# A minibinder on a lipocalin-like domain

The surface covered here is a patch of β-strands and adjoining loops on a lipocalin-like domain-containing protein from Chondrinema litorale. Against it lies a 64-residue helical minibinder.

Target: MIQLAKEKIGTRILGSWKLVNWVYETEAGEIVDFYGKDPHGLLVFLDSGYMSVHVYKNNRTKFNDLALNSGSIEEKANSFSTFTAYYGIYEEVRPGVFETAVEGALIPDWLGTTQIRYAELKDDILVLSTPPTPTSEGLRTFRLTWEKVDRG

Starting binder: QSSADSKFTDEEYRRHFKQQAKLLMKKTGNPELLKEFEKVLKSGGLKEETRKELKELVKEVYSQ

This is the structural model for those sequences.
Amino acid sequence: MIQLAKEKIGTRILGSWKLVNWVYETEAGEIVDFYGKDPHGLLVFLDSGYMSVHVYKNNRTKFNDLALNSGSIEEKANSFSTFTAYYGIYEEVRPGVFETAVEGALIPDWLGTTQIRYAELKDDILVLSTPPTPTSEGLRTFRLTWEKVDRG
Amino acid sequence: QSSADSKFTDEEYRRHFKQQAKLLMKKTGNPELLKEFEKVLKSGGLKEETRKELKELVKEVYSQ
Repeated sequence: MIQLAKEKIGTRILGSWKLVNWVYETEAGEIVDFYGKDPHGLLVFLDSGYMSVHVYKNNRTKFNDLALNSGSIEEKANSFSTFTAYYGIYEEVRPGVFETAVEGALIPDWLGTTQIRYAELKDDILVLSTPPTPTSEGLRTFRLTWEKVDRG
Repeated sequence: QSSADSKFTDEEYRRHFKQQAKLLMKKTGNPELLKEFEKVLKSGGLKEETRKELKELVKEVYSQ
């Protein structure tokens, strides 16, 4: 019996996921940690149709101030460049392919864009990858690995 | 064995590529950007006609 089509991930995507790593692959096939070792993040897919995600580097420099809008220009820039976040309405447009219409994001240019990801789900591990993407630093394919959070 | 199970269709890649290319070219105005886009088109596993279409789009965007 030949398996002719992939099945949608569907409701198995729902829930909370904790970041395991965030890498990109160079044209030479080298795997590079994008936010260094031991990055952090939470990804949530809701039955309302919303998703939300934030990821950040380990050991970020603190401002030593809890106030909103604190920090020097340098502290703010470092904080901004070590954190990524967005949310929007997601849809599995075909088996394993998810699109998010971005409603809000840390990087303003992401607003109103569509972020496309290929999802591979095996057991409690979800891998989300981008298409090969031209950047000012070259061609990069990003991959984020997520682990399901127990609800117990 | 692998066959027609690429992660993204040509249309999905086309939308992604156009979104990136328009922003990068508008921001930089850098003629070297065309070379990067052509490299991506070669390495992206795209059908011949889709690759040609995206090359023409890049030329149009760059010429503005």

All structures and outcomes come from computational prediction, and none is confirmed by experiment. Each step alters the reference, the best design so far. Replaced residues belong to the binder, and their contact partners to the target.

## 1. S2K and E36Y

Ser2, in the opening loop, has no steady partner, and Glu36, in helix 2, grazes target Gly138. The variant should bind less tightly than the reference. It adopts no reliable pose, and the sparse original contacts do not explain why.

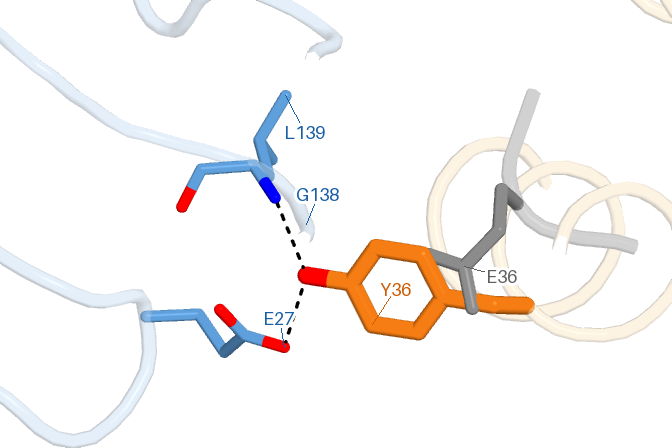
E36Y near target Glu27, Gly138 and Leu139, with the old side chain gray, the new one orange and target residues blue. Only one of the repeated predictions is pictured each time, with dashes for its possible hydrogen bonds; the discussion ignores those that don't recur across predictions.

## 2. F8W, R15L, F17Y and Q19N

Phe8, in the opening loop, lies against target Ile116, Arg117, Tyr118, Thr130 and Pro131. In helix 1, Arg15 pairs with Glu99, Phe17 has no regular contact, and Gln19 touches Thr113 and hydrogen-bonds to the Thr114 backbone.

By the model's reckoning, the variant is a far weaker binder, with no dependable placement. Leucine cannot form the salt bridge, asparagine may fall short of the backbone, and tryptophan may fit poorly.

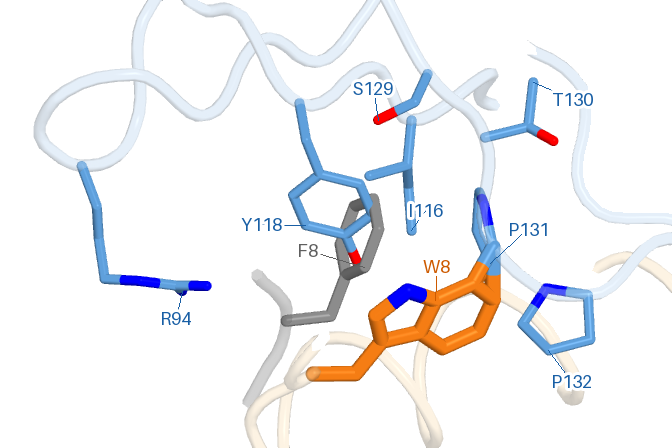
F8W among target Ile116, Tyr118, Thr130 and Pro131.

## 3. T28K and K39R

Thr28, in helix 1, makes no lasting contact, while Lys39, in helix 2, forms a salt bridge with target Glu27. Introduced into the reference, the pair produces a predicted loss in binding. The pose is uncertain, and since arginine preserves the charge, the contacts offer no clear cause.

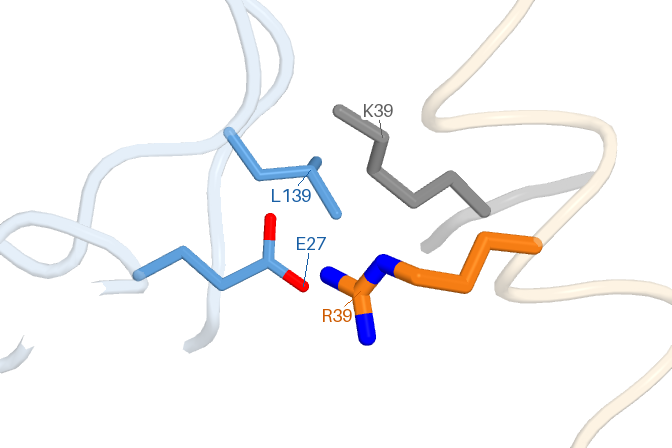
K39R beside target Glu27 and Leu139.

## 4. E12Q, Y13F, H16S and K39H

In helix 1, Glu12 pairs with target Arg94 and rests on Ile116, Tyr13 meets Pro132, and His16 meets Pro131. Lys39 pairs with Glu27.

With these replacements, predicted affinity falls sharply, and no credible pose emerges. Glutamine and a mostly neutral histidine would forfeit the salt bridges, while serine offers Pro131 little surface.

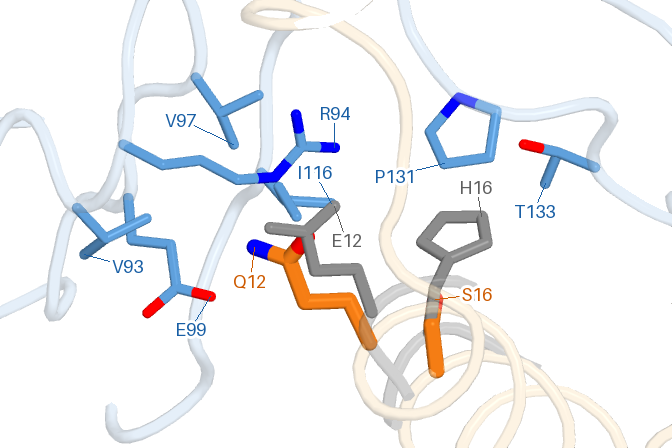
H16S and E12Q, laid onto the earlier pose, near target Arg94, Ile116 and Pro131.

## 5. E11D, E36Y, K39R and V40A

Glu11, in helix 1, has no steady partner. Along helix 2, Glu36 brushes target Gly138, Lys39 pairs with Glu27, and Val40 skims Pro132 and Leu139.

Once these are replaced, the binder is expected to grip far more loosely. Its placement is unresolved, and no single replacement can be blamed.

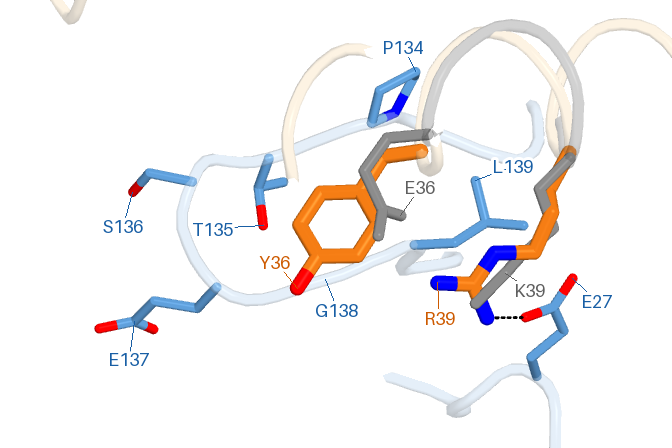
E36Y and K39R near target Glu27 and the stretch from Pro134 to Leu139.

## 6. H16F, M25L and E36Y

His16 rests on target Pro131, Met25 in helix 1 lacks a partner, and Glu36 grazes Gly138. The variant should bind less tightly than the reference, and it finds no reliable pose. Tyr36 recurs from steps 1 and 5 and may suit this setting poorly, though it is never tested alone.

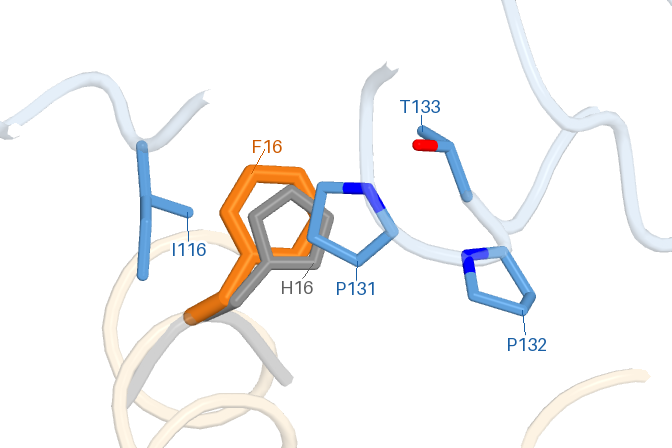
H16F beside target Ile116, Pro131 and Thr133.

## 7. F8E, Q20Y and V40G

Phe8 sits between target Ile116, Tyr118 and Pro131. Gln20, in helix 1, lightly meets Thr133 and Pro134, and Val40 skims Pro132 and Leu139. By the model's reckoning, the variant is about as good a binder as the reference, which stays.

The pose shifts. Glu8 forms a salt bridge with Arg94, Tyr20 hydrogen-bonds to Gln115 and lies on Thr133 and Pro134, and Gly40 brushes Glu27 and Leu139. Binder Thr9 and Glu12 gain hydrogen bonds to Arg94 and Tyr118 respectively, while binder Lys7 loses its hold on both. The new polar contacts plausibly offset the lost packing.

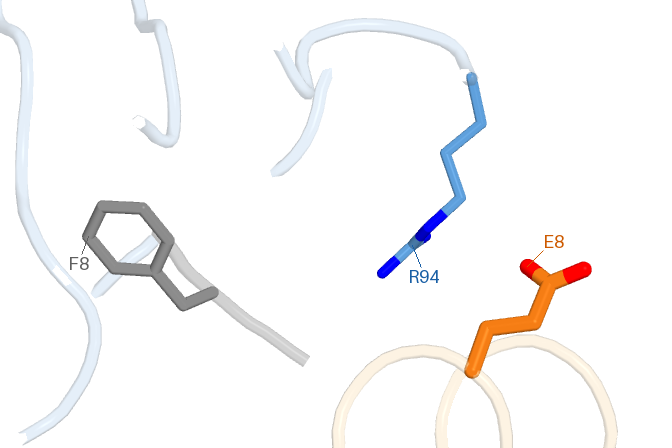
F8E beside target Arg94, with the old binder laid onto the new pose.

## 8. E12V and Q19L

Glu12 pairs with target Arg94, and Gln19 hydrogen-bonds to the Thr114 backbone. Introduced into the reference, these replacements produce a large predicted loss in binding. No trustworthy pose remains, probably because hydrocarbon side chains can supply neither interaction.

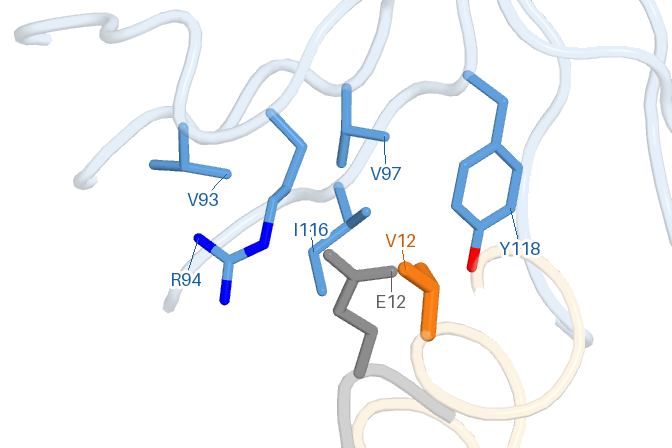
E12V near target Arg94, Val97 and Ile116.

## 9. Q20M, K39R, L41I and S63N

Gln20 grazes target Thr133 and Pro134, and Lys39 pairs with Glu27. Leu41 in helix 2 and Ser63 in helix 3 have no regular partners. With these replacements, predicted affinity stays about level, and the reference is retained.

Met20 rests on Thr133, Arg39 keeps the salt bridge, and Ile41 and Asn63 remain unengaged. Binder Leu33 and Glu36 pick up Thr135 and Pro134 respectively. Glu27 seems to accept either positive side chain.

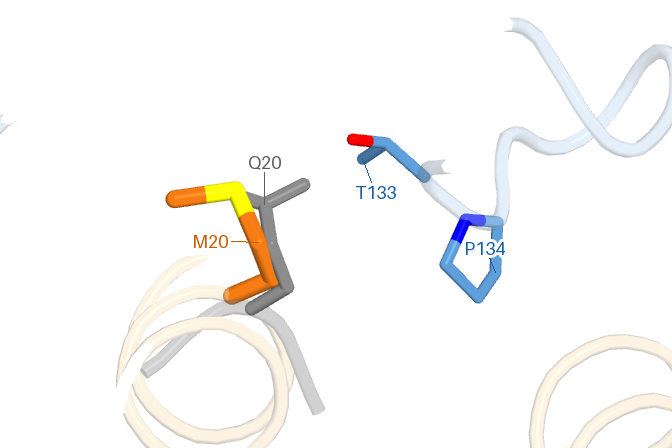
Q20M beside target Thr133 and Pro134.

## 10. F8L and K39R

Phe8 spans the site formed by target Ile116, Tyr118 and Pro131, and Lys39 pairs with Glu27. Once both are replaced, the binder is expected to grip far more loosely, without a settled pose. Arg39 is tolerated in step 9, so suspicion falls on leucine, which lacks the ring's broad face.

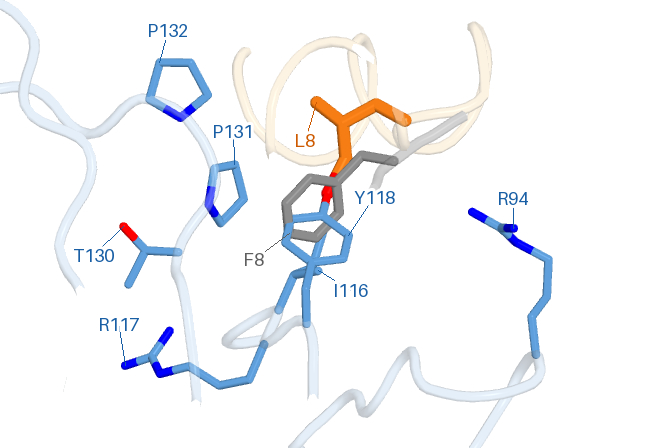
F8L among target Ile116, Tyr118 and Pro131.

## 11. F8Q and Y13F

Phe8 lies against target Tyr118 and its neighbours, and Tyr13 against Pro132. The variant should bind less tightly than the reference. No reliable pose appears. Glutamine has neither the ring nor the charge that lets Glu8 pair with Arg94, though the lost hydroxyl at position 13 may also matter.

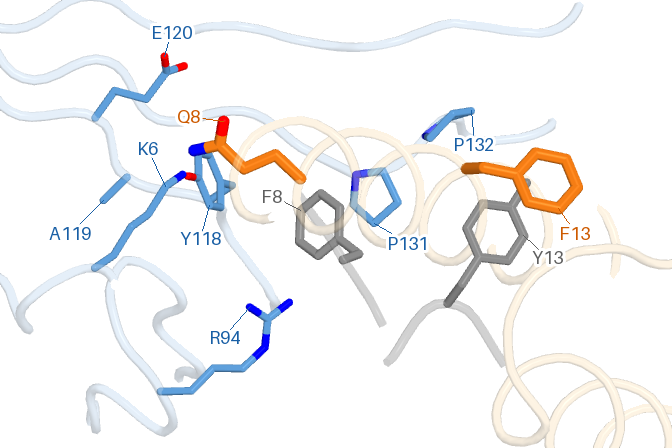
F8Q and Y13F, laid onto the earlier pose, near target Arg94, Tyr118, Pro131 and Pro132.

## 12. H16F and F17Y

His16 touches target Pro131, while its neighbour Phe17 has no steady contact. By the model's reckoning, the variant is a stronger binder, and it becomes the reference.

Phe16 reaches Ile116, Pro131 and Thr133. Tyr17 hydrogen-bonds to the Pro132 backbone and lies on Pro134. Binder Glu32 now meets Ser136, and Leu33 meets Pro134 and Thr135. Aromatic faces complement proline rings, and the added hydroxyl can satisfy a backbone carbonyl. Each replacement appeared earlier in a losing combination, so the gain probably depends on context.

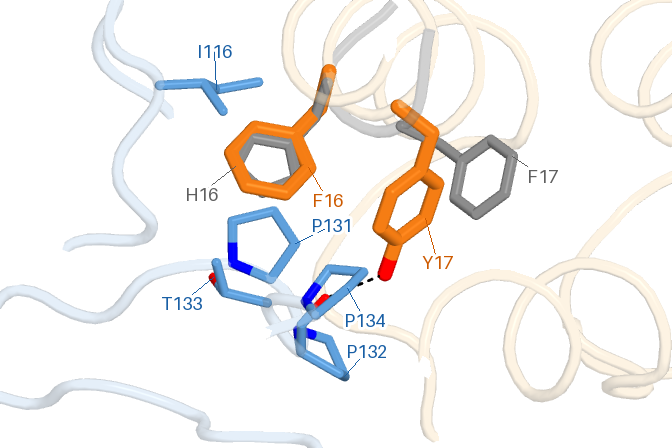
H16F and F17Y against target Ile116 and the stretch from Pro131 to Pro134.

## 13. F8Y, L23P, E36D and V40L

Phe8 occupies its site by target Tyr118, and Leu23, in helix 1, touches Asp109. In this reference, Glu36 rests on Pro134 and Gly138 and hydrogen-bonds to the Leu139 backbone, while Val40 meets Pro134.

Together the replacements produce a large predicted loss in binding, with no dependable pose. Proline likely disrupts helix 1, which prevents a separate verdict on the others.

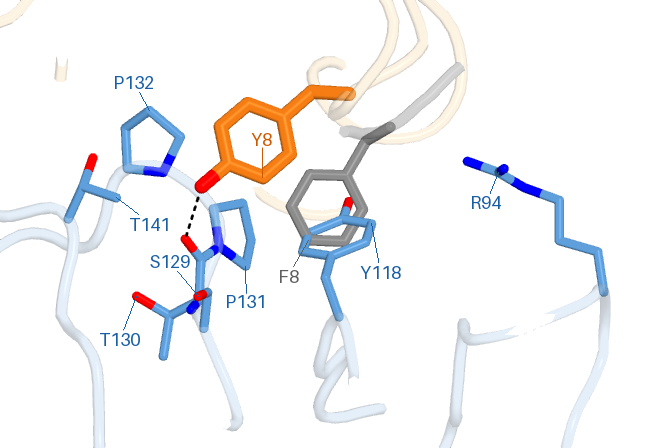
F8Y near target Tyr118, Thr130 and Pro131.

## 14. E36G, K39R, V40A and S43L

In helix 2, Glu36 contacts target Pro134, Gly138 and Leu139, Lys39 meets Glu27 and Leu139, Val40 touches Pro134, and Ser43 has no partner. With these replacements, predicted affinity increases, and all four pass into the reference.

Gly36 only brushes Pro134 and Leu139, Arg39 keeps the Glu27 salt bridge, Ala40 rests on Leu139, and Leu43 reaches Pro132. New nonpolar packing may outweigh the lost hydrogen bond, although no replacement is isolated.

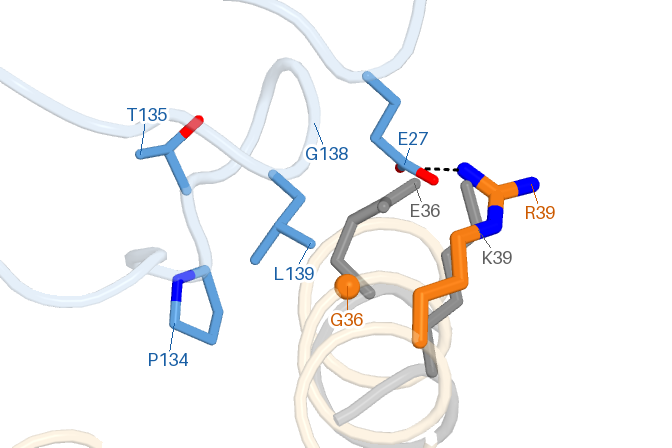
E36G and K39R near target Glu27, Pro134 and Leu139.

## 15. K7W, F16M and L33S

Lys7, in the opening loop, rests on target Tyr118 and hydrogen-bonds through its backbone to Arg94. Phe16 covers Ile116, Pro131 and Thr133, and Leu33, in helix 2, lies along Pro134, Thr135 and Ser136.

Once these are replaced, the binder is expected to grip far more loosely. Its pose is undefined, perhaps because both helices give up packing surface while the loop takes on bulk.

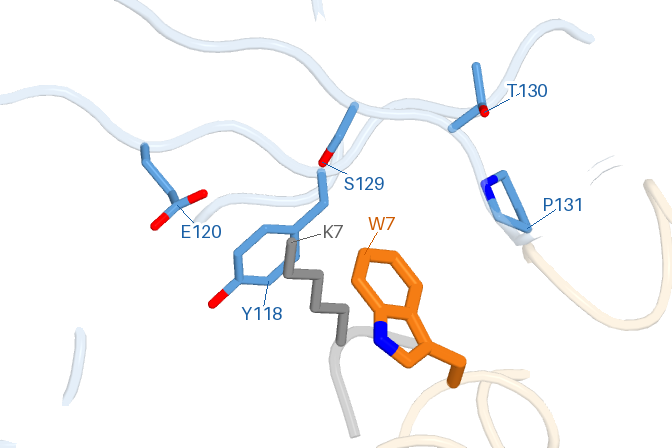
K7W, laid onto the earlier pose, near target Tyr118, Glu120 and Ser129.

## 16. F16Y, Q19A, N30Q and L33I

Phe16 covers target Ile116, Pro131 and Thr133, and Gln19 holds Thr113 and the Thr114 backbone. Asn30, in a loop, grazes Ser136, and Leu33 spans Pro134 to Ser136. The variant should bind much less tightly than the reference.

Tyr16 keeps Ile116 and Pro131 and hydrogen-bonds to Thr133. However, Ala19 and Gln30 have no steady contacts, Ile33 retains only Ser136, and binder Leu23 loses contact with Thr113. These losses probably outweigh the new bond.

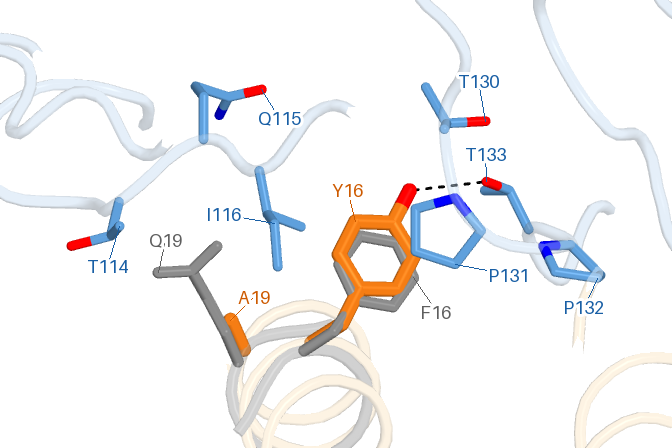
F16Y and Q19A near target Thr114, Ile116, Pro131 and Thr133.

## 17. F8A and E12S

Phe8 and Glu12 both touch target Ile116, and Glu12 also pairs with Arg94. By the model's reckoning, the variant is a far weaker binder. It has no convincing pose, as might follow from removing a ring and a salt bridge in the same region.

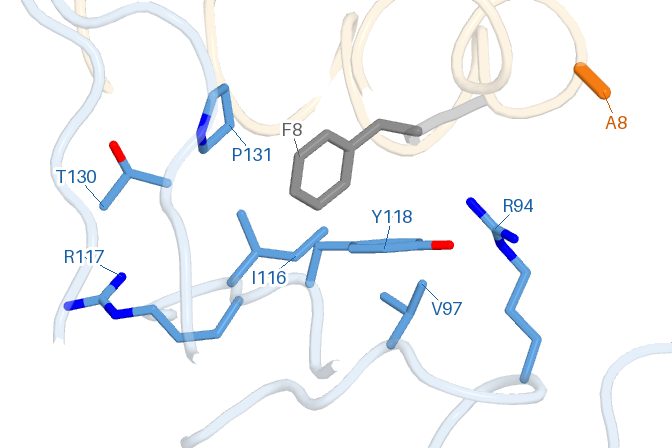
F8A, laid onto the earlier pose, near target Ile116, Tyr118 and Pro131.

## 18. M25L, G36Y and G44V

Met25 and the loop residue Gly44 have no steady partners, and Gly36 brushes target Pro134 and Leu139. Introduced into the reference, the replacements produce a predicted gain in binding and are kept.

Tyr36 lies on Pro134, Glu137 and Gly138, Val44 reaches Pro132, and Leu25 remains unengaged. Binder Glu12 adds packing against Arg94. Wider coverage of the proline-rich stretch is a plausible cause. Tyr36 featured in losing variants earlier, so the intervening changes may have prepared its site, or Val44 may supply the gain.

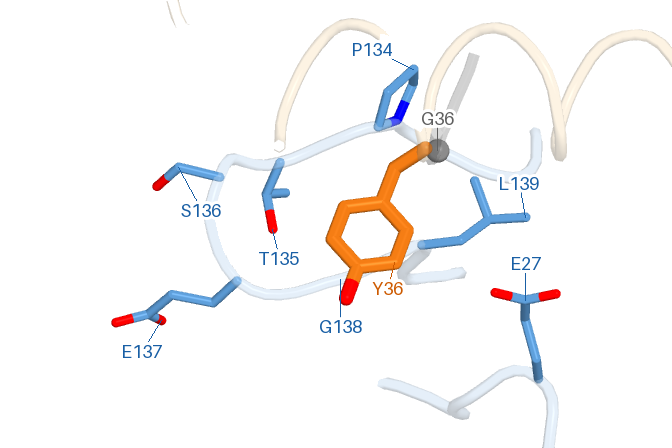
G36Y against target Pro134, Glu137 and Gly138.

## What the target asks of a binder

The best design is that of step 18. It combines H16F, F17Y, M25L, E36Y, K39R, V40A, S43L and G44V, and is predicted to bind far better than the starting binder, with a confidently modelled interface.

Final binder: QSSADSKFTDEEYRRFYKQQAKLLLKKTGNPELLKYFERALKLVGLKEETRKELKELVKEVYSQ

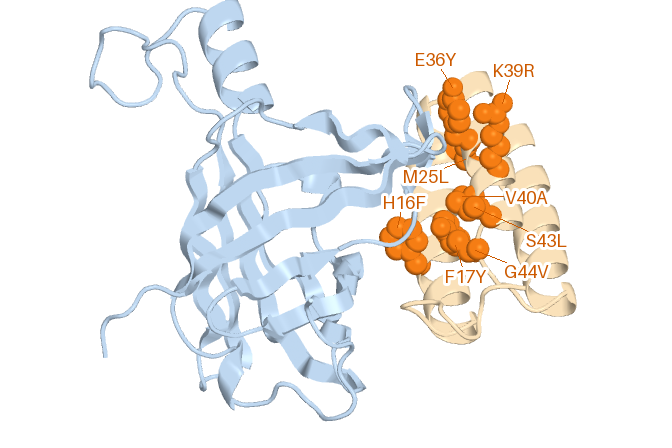
The final complex, with the target pale blue, the binder pale orange and side chains that differ from the start as orange spheres.

The predictions favor phenylalanine at binder position 8, against target Ile116, Tyr118 and Pro131. Only the variant with glutamate there holds level, and it does so in a shifted pose. They also favor keeping the polar partners: binder Lys7 with target Glu120 and Ser129, Glu12 with Arg94, Arg15 with Glu99, Gln19 with the Thr114 backbone, and lysine or arginine at 39 with Glu27.

The predicted gains gather along the target stretch from Pro131 to Leu139. It favors aromatic side chains at binder positions 16, 17 and 36, including a hydroxyl at 17 for the Pro132 backbone. Aliphatic side chains at 33, 43 and 44 and a small alanine at 40 complete the cover.

The predictions argue against neutralizing the salt bridges, shortening Gln19, trimming the packing at 8 or 33, and placing proline in helix 1. Because every replacement is tested in company, these preferences are best read as belonging to combinations of residues.